# Reading a nanobody interface on a COX assembly protein

A phenylalanine sits on a helix of the target, a COX assembly mitochondrial protein from Phaffomycetaceae, in a mostly helical site that mixes greasy and positively charged side chains. The binder is a nanobody.

Target sequence: MDKHNEKLPVWMLTPGEEKEARKRWKDYAYHQCDDAVKKFAECSKAAGLKVLFQCTDARDAMNACILKYQGPGELDRQRRILIAEKQSKLAEQK

Starting nanobody: QVQLQESGGGLVQPGGSLRLSCAASGSTDNILYMGWYRQVPGKERELVATITFVGVTNFADSARGRFTISRGNAKNTVYLQMNNLKPEDTAVYYCWSEGLFSPGKKTWGQGTQVTVSS

Folding the sequences together gives this model.
Amino acid sequence: MDKHNEKLPVWMLTPGEEKEARKRWKDYAYHQCDDAVKKFAECSKAAGLKVLFQCTDARDAMNACILKYQGPGELDRQRRILIAEKQSKLAEQK
Amino acid sequence: QVQLQESGGGLVQPGGSLRLSCAASGSTDNILYMGWYRQVPGKERELVATITFVGVTNFADSARGRFTISRGNAKNTVYLQMNNLKPEDTAVYYCWSEGLFSPGKKTWGQGTQVTVSS
């Protein structure tokens, strides 16, 4: 197997870039849902081990928000953002 | 699906320490909880420690002050540091996880034996 990452077209992500796209995809949804995540975190601190059954309202609200923002279309959008950054970075290497 | 692999169990003397590891693989993007249960034969599994995806940790009273739970840098590995071990800590320790999109459905590792005896 050759060094496949060196010759890939700019619109194709390497395995490492794909991992970065998936990280951004997760981070995007959690940032969009920051208030719901914070409410879950606050409930978790107060509930102790009871978090597994006491924080279900906060969990379900967070789940609904995350589902709204963490779809496969959003992953594709994050891939396109990364491709655009790659193109811009290559243009700056003069 | 998530797969969990425990390691780090063994035999130690009272007062000793062990560090258990749990590596998660597969579809790990949306893990809500990870943590540890333990089970003595003939009894139900007992929750020992939890860590949420935001890093909030919680412990059973029997573990508080002696055990810590933490994540590795990639957040797919969870560690249970057990200090000042007592004979009553002898059990099979199971790593578990629960996904955000499958509430109430626990995924279990195979278990690792911890034995605290002279």
């Amino acid at each position: 197997m050759d060094k496949h990452n060196e010759k890939l077209p700019v619109w194709m992500l390497t395995p490492g870039e794909e991992k970065e796209a998936r990280k951004r995809w997760k981070d995007y949804a959690y940032h969009q849902c920051d208030d719901a995540v914070k409410k879950f975190a606050e409930c978790s601190k107060a509930a102790g081990l009871k978090v597994l059954f006491q924080c279900t309202d906060a969990r379900d609200a967070m789940n609904a928000c995350i589902l709204k923002y963490q779809g496969p279309g959003e992953l594709d959008r994050q891939r396109r953002i990364l491709i655009a950054e790659k193109q811009s970075k290559l243009a700056e290497q003069k | 699906q998530v797969q969990l692999q425990e390691s780090g169990g063994g035999l130690v003397q009272p007062g000793g320490s062990l560090r258990l590891s749990c590596a998660a693989s597969g579809s790990t993007d949306n893990i809500l909880y990870m943590g540890w249960y333990r089970q003595v034969p003939g009894k139900e599994r007992e929750l020992v420690a939890t860590i949420t995806f935001v890093g909030v940790t919680n412990f059973a009273d029997s573990a508080r002050g002696r055990f810590t739970i933490s994540r590795g840098n990639a957040k797919n590995t969870v560690y249970l540091q057990m200090n000042n071990l007592k004979p009553e800590d002898t059990a099979v320790y199971y790593c578990w996880s629960e996904g955000l999109f499958s509430p109430g459905k626990k995924t279990w590792g195979q278990g690792t034996q911890v034995t605290v005896s002279s």

All structures and binding outcomes here are computed predictions, not measurements. Residues are numbered sequentially along each chain, without an antibody numbering scheme. Every swap is in the binder, and each mutant is built from and compared with the working design, the best one so far.

## 1. V56N

V56, in CDR2, packs against the target's S44 and K45. Does V56N show enhanced predicted affinity over the starting design?

No, it is comparable, and the swap is dropped. Asparagine hydrogen-bonds to the target's S44 and A41 backbone while still touching K45, so polar contacts seem to substitute evenly for packing.

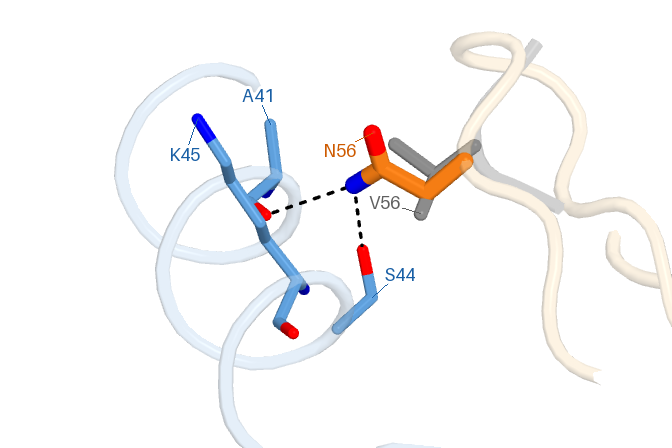
V56N beside target A41, S44 and K45, with the old side chain gray, the new one orange and target residues blue. Each close-up shows one of several predicted models, with close polar atoms joined by dashes; only those that persist from model to model count as bonds in the text.

## 2. D29M

D29, in CDR1, forms a salt bridge with the target's R22 and a backbone hydrogen bond to K26. Does D29M weaken or strengthen the modelled grip?

Neither, so D29 stays. Methionine keeps the backbone bond and packs on the target's W25 and K26, which may offset the lost salt bridge.

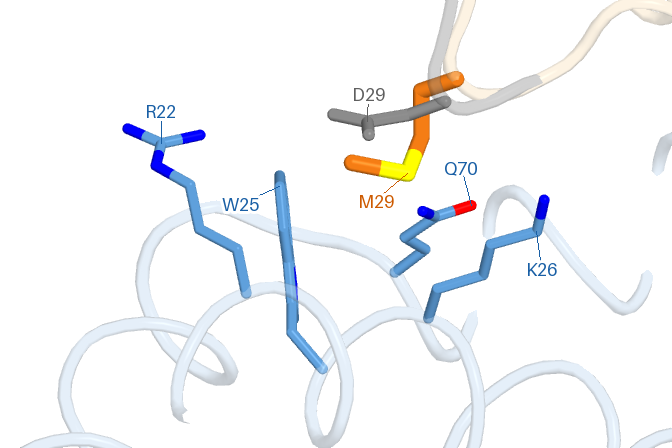
D29M with target R22, W25, K26 and Q70.

## 3. N58Y and L100N

N58, in CDR2, hydrogen-bonds to the target's backbone at S44 and G48 and packs on G48 and L49. L100, in CDR3, touches the target's N63 and I66, with a backbone bond to N63. Does this mutant retain, exceed or fall short of the working design's predicted binding?

It falls far short and is discarded. No reliable pose emerges. Tyrosine may be too bulky for asparagine's place against the backbone, but either swap could be responsible.

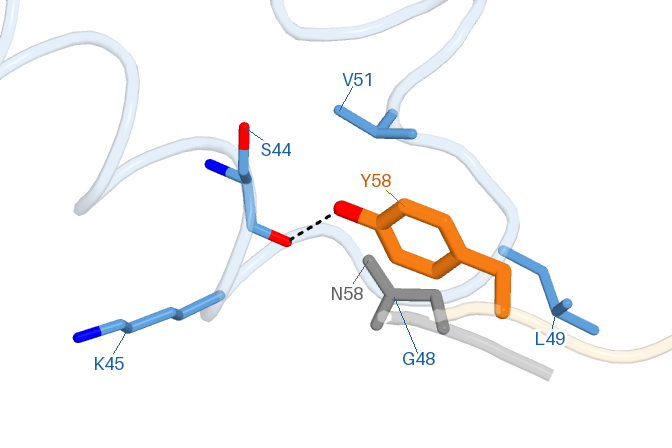
N58Y with target S44, K45, G48, L49 and V51.

## 4. Y33L and F101Y

Y33, in CDR1, packs on the target's F40, V51 and L52 and hydrogen-bonds to the V51 backbone. F101, in CDR3, rests on the target's N63 and L67. Would these swaps leave predicted binding unaffected?

No, it drops, and neither is kept. With no trustworthy pose, losing one aromatic ring cannot be separated from adding a hydroxyl to the other.

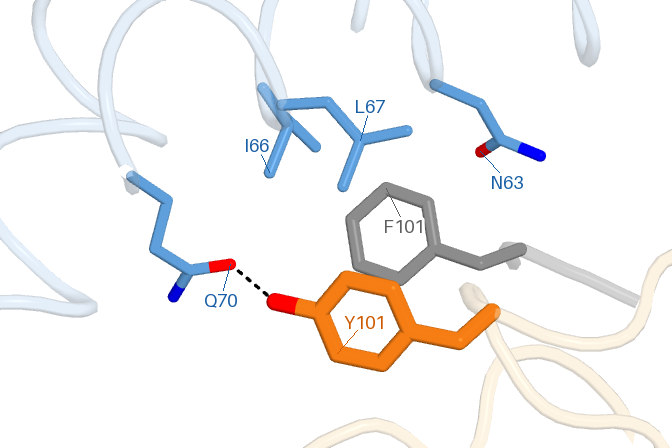
F101Y with target N63, I66, L67 and Q70.

## 5. Y33E

Y33 still lies against the target's F40, V51 and L52. Is Y33E deleterious to predicted binding?

Yes, severely, so tyrosine stays. The mutant's placement is uncertain, but a charged carboxylate is probably a poor partner for this hydrophobic patch.

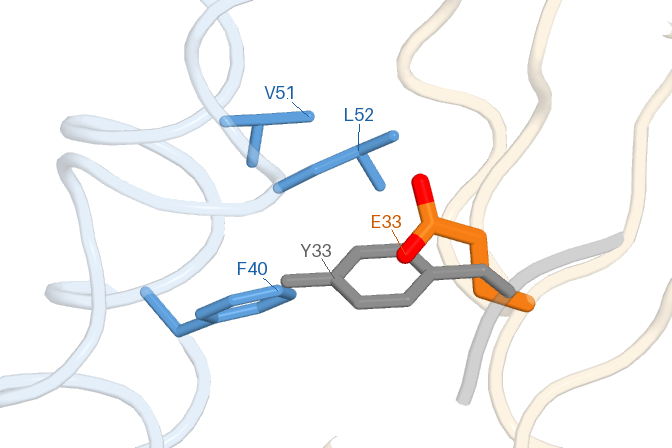
Y33E laid onto the earlier design's pose, with target F40, V51 and L52.

## 6. Y33F and V54F

Y33 covers that same patch, while V54, in CDR2, touches the target's A41. Is the binder with both swaps predicted to be weaker or stronger?

Stronger, and it becomes the working design. F33 packs on the target's V51 and L52 without tyrosine's hydrogen bond, and F54 spreads across V37, F40 and A41. The binder's E98 gains a salt bridge, and G99 a backbone bond, to the target's R59. Meanwhile, binder T52 and F53 leave target F40, and binder N30 loses its bond to target Y30. Broader packing and the new hold on R59 may explain the gain, though neither swap can be credited alone.

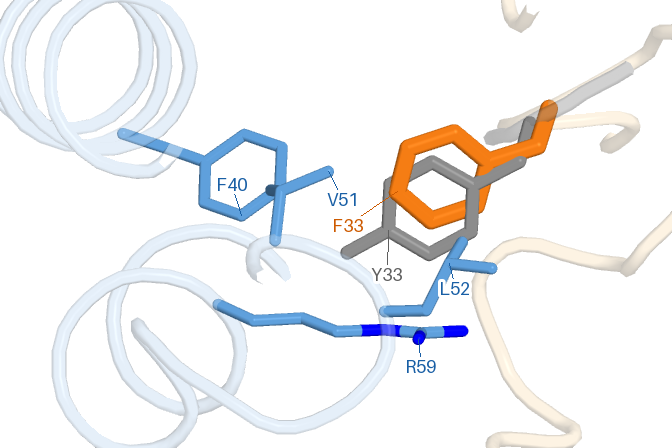
Y33F with target F40, V51, L52 and R59.

## 7. F101M and P103I

In CDR3, F101 packs on the target's N63 and L67, and P103 only grazes R59. Does this mutant show enhanced predicted affinity?

No, it is diminished, and both swaps are dropped. Isoleucine packs on the target's R59, but methionine keeps only L67. Binder E98 and G99 lose their bonds to R59, and N58 its bond to target S44. Either swap may have unsettled the loop.

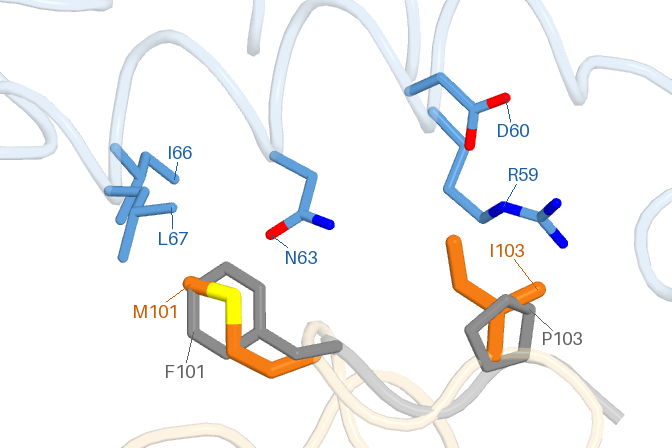
F101M and P103I with target R59, D60, N63, I66 and L67.

## 8. E98S and P103F

E98, in CDR3, pairs with the target's R59, which P103 skims. Do these swaps weaken or strengthen the modelled grip?

They weaken it greatly and are rejected. No dependable pose is found. Serine cannot form the salt bridge, and phenylalanine replaces a rigid proline with bulk, so either could be the cause.

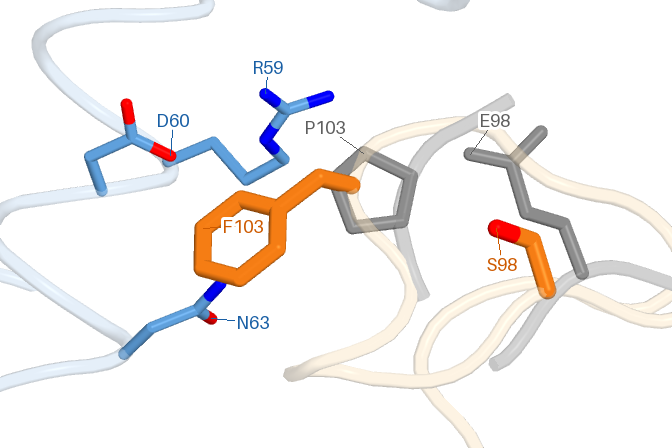
P103F and E98S with target R59, D60 and N63.

## 9. V56N and E98D

V56 now packs on the target's A41, S44 and K45, and E98 bridges to R59. Does this mutant retain, exceed or fall short of the working design's predicted binding?

It falls short and is set aside. N56 hydrogen-bonds to the target's A41 and S44, D98 keeps the salt bridge, and binder F33 gains contact with target F40. These contacts do not explain the decline. V56N was neutral earlier, which casts suspicion on the shorter acid, but that was in a different design.

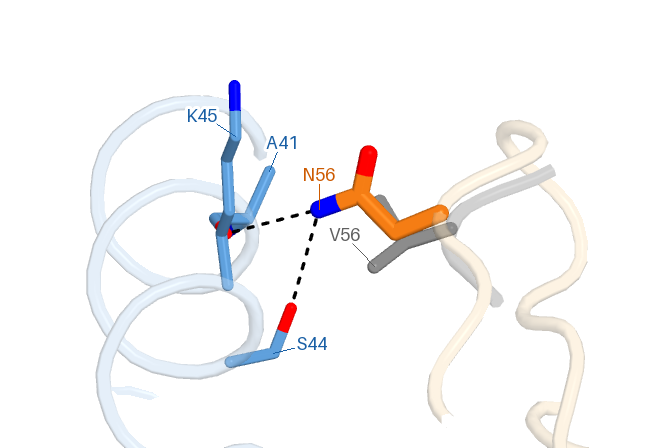
V56N with target A41, S44 and K45.

## 10. L100S

L100 packs on the target's N63 and I66, and its backbone bonds to R59 and N63. Would L100S leave predicted binding unaffected?

Yes, essentially, and leucine stays. Serine loses the packing but keeps the backbone bonds, while binder F53 and F54 pick up target K26 and Y30, respectively. Leucine's side chain may add little, or the new contacts may compensate.

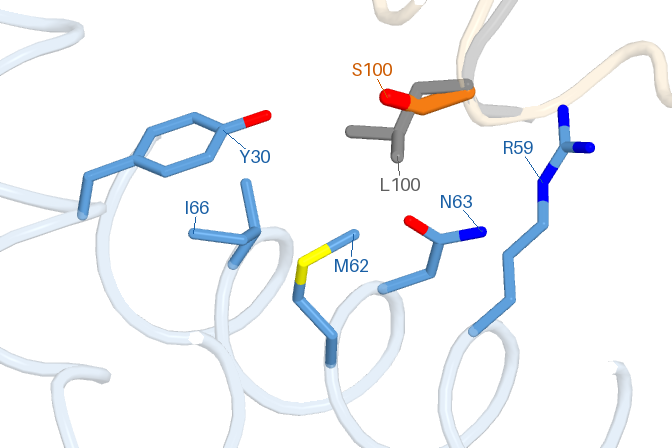
L100S with target Y30, R59, M62, N63 and I66.

## 11. L100V

L100 has the same packing and backbone bonds to the target. Is L100V deleterious to predicted binding?

Yes, so it is dropped. Valine only packs on the target's N63, and the backbone bonds disappear. Since the smaller serine is tolerated, valine's branching next to the backbone is a likelier problem than its size.

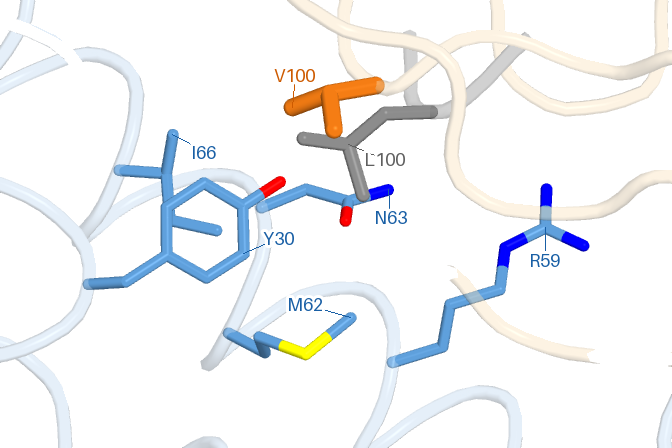
L100V with target Y30, R59, M62, N63 and I66.

## 12. F54W and P103E

F54 covers the target's V37, F40 and A41, and P103 brushes R59. Is this mutant predicted to be weaker or stronger?

Much weaker, and it is discarded. It has no convincing pose. Tryptophan may overfill the space, or losing proline may disturb CDR3, even though glutamate could in principle pair with the arginine.

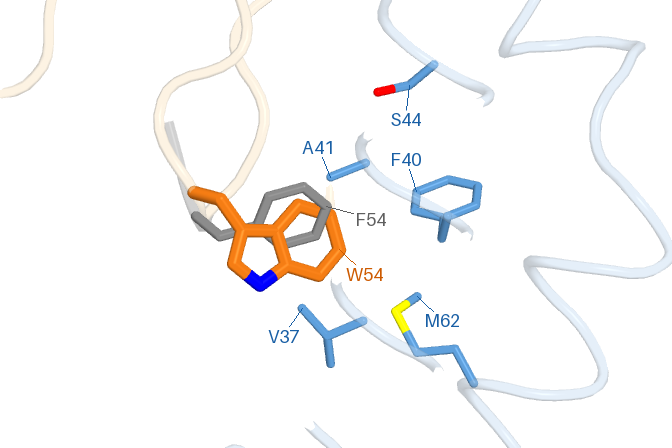
F54W with target V37, F40, A41, S44 and M62.

## 13. F59Y

The binder's F59, in CDR2, makes only glancing contact with the target's L49. Does F59Y show enhanced predicted affinity?

No, it is comparable, and F59 stays. Tyrosine is just as peripheral, which probably explains the indifference, although binder L47 loses contact with target L52.

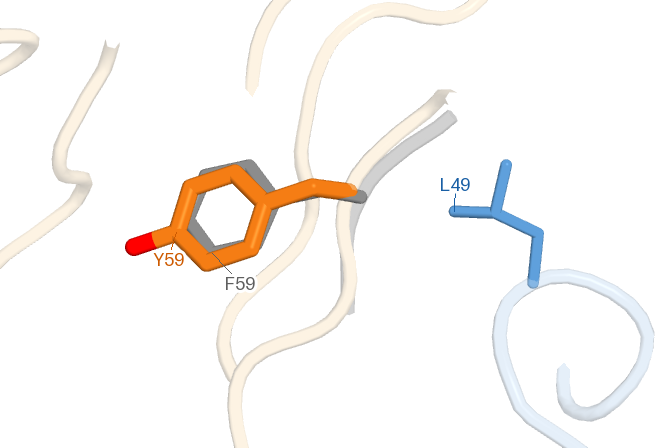
F59Y with target L49.

## 14. L100F

L100 lies against the target's N63 and I66, with backbone bonds to R59 and N63. Does L100F weaken or strengthen the modelled grip?

It strengthens it, giving a new working design. Phenylalanine keeps the backbone bonds and packs on the target's Y30, M62 and I66. Binder F54 shifts from target F40 and A41 toward Y30 and M62, and D29 gains packing on K26. The ring appears to fill a hydrophobic space beyond leucine's reach.

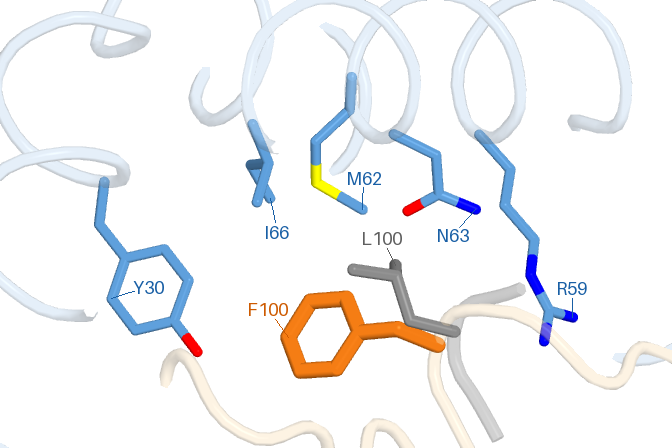
L100F with target Y30, R59, M62, N63 and I66.

## 15. F53E

F53, in CDR2, now packs only on the target's Y30. Does F53E retain, exceed or fall short of the working design's predicted binding?

It exceeds it and is carried forward. Glutamate still packs on Y30, hydrogen-bonds to it and forms a salt bridge with the target's K26. Binder F54 regains target F40, F100 adds packing on N63, and D29 moves its packing from K26 to W25. An acid seems to suit this lysine and tyrosine hydroxyl better than a ring does.

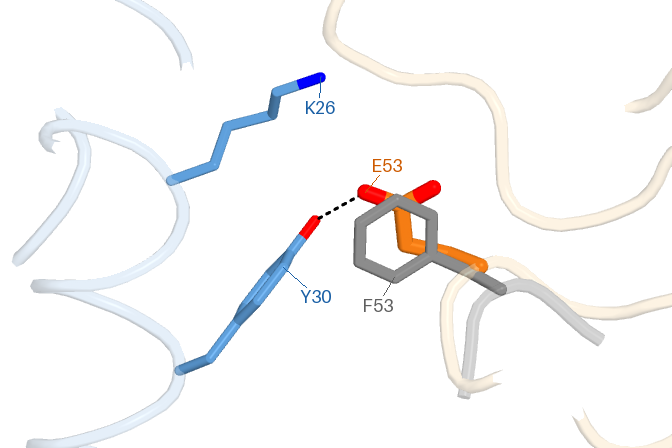
F53E with target K26 and Y30.

## 16. F100L

F100 packs on the target's Y30, M62, N63 and I66, with backbone bonds to R59 and N63. Would returning to leucine leave predicted binding unaffected?

No, it drops, so F100 stays. Leucine loses the target's Y30 and M62 and the bond to R59. Gains elsewhere, including hydrogen bonds from binder D29 and N30, apparently do not compensate, which supports the ring's value.

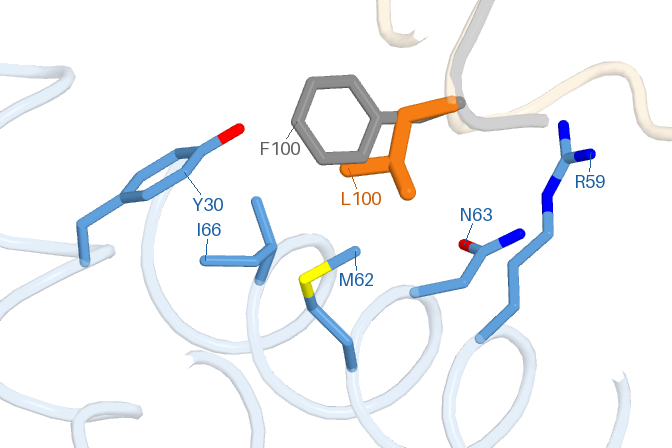
F100L with target Y30, R59, M62, N63 and I66.

## 17. F101K

F101 rests on the target's N63 and L67. Is F101K deleterious to predicted binding?

Yes, severely, and it is rejected. Lysine touches L67 but loses N63, and binder D29 slips off target W25. A flexible, positively charged chain is probably a poor substitute for a ring beside leucine.

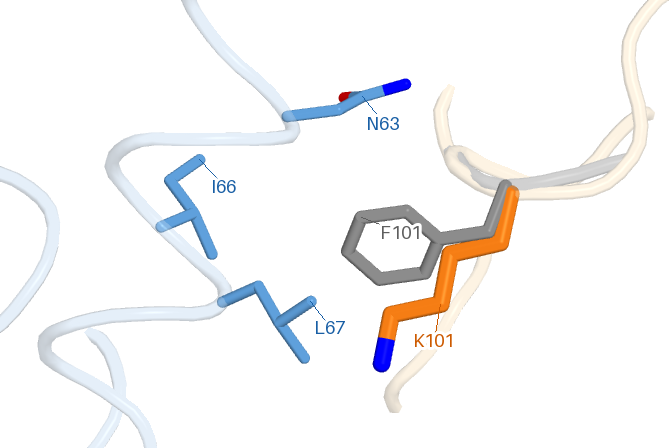
F101K with target N63, I66 and L67.

## The resulting design

The best design comes from mutant 15 and carries Y33F, F53E, V54F and L100F. Its predicted binding is far better than the starting nanobody's, and its interface is modelled with confidence.

Final sequence: QVQLQESGGGLVQPGGSLRLSCAASGSTDNILFMGWYRQVPGKERELVATITEFGVTNFADSARGRFTISRGNAKNTVYLQMNNLKPEDTAVYYCWSEGFFSPGKKTWGQGTQVTVSS

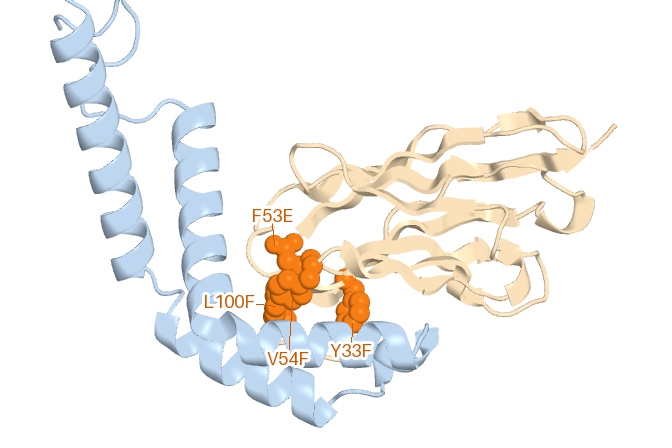
The final complex, with the target pale blue, the binder pale orange and side chains that differ from the start as orange spheres.

## What this target wants

The predictions favor aromatic rings on the target's hydrophobic surfaces. Binder F54 covers target Y30, V37, F40 and M62, while F100 covers Y30, M62, N63 and I66. Binder F33 sits on target V51 and L52, and F101 on N63 and L67. The evidence is clearest for F100, since F33 and F54 arrived together.

They also favor acids facing the target's basic residues: binder E53 with K26 and E98 with R59. Binder D29 pairs with target R22, though methionine does about as well. Backbone bonds from binder positions 99 and 100, and N58's bonds to the target backbone, complete the hold. Positions 56 and 59 tolerate the modest swaps tried there alone.

The predictions disfavor glutamate at binder position 33, lysine at 101 and valine at 100. Replacing N58, E98 or P103, or enlarging F54 to tryptophan, also looks risky, but those swaps appear only in pairs, so their individual effects remain uncertain.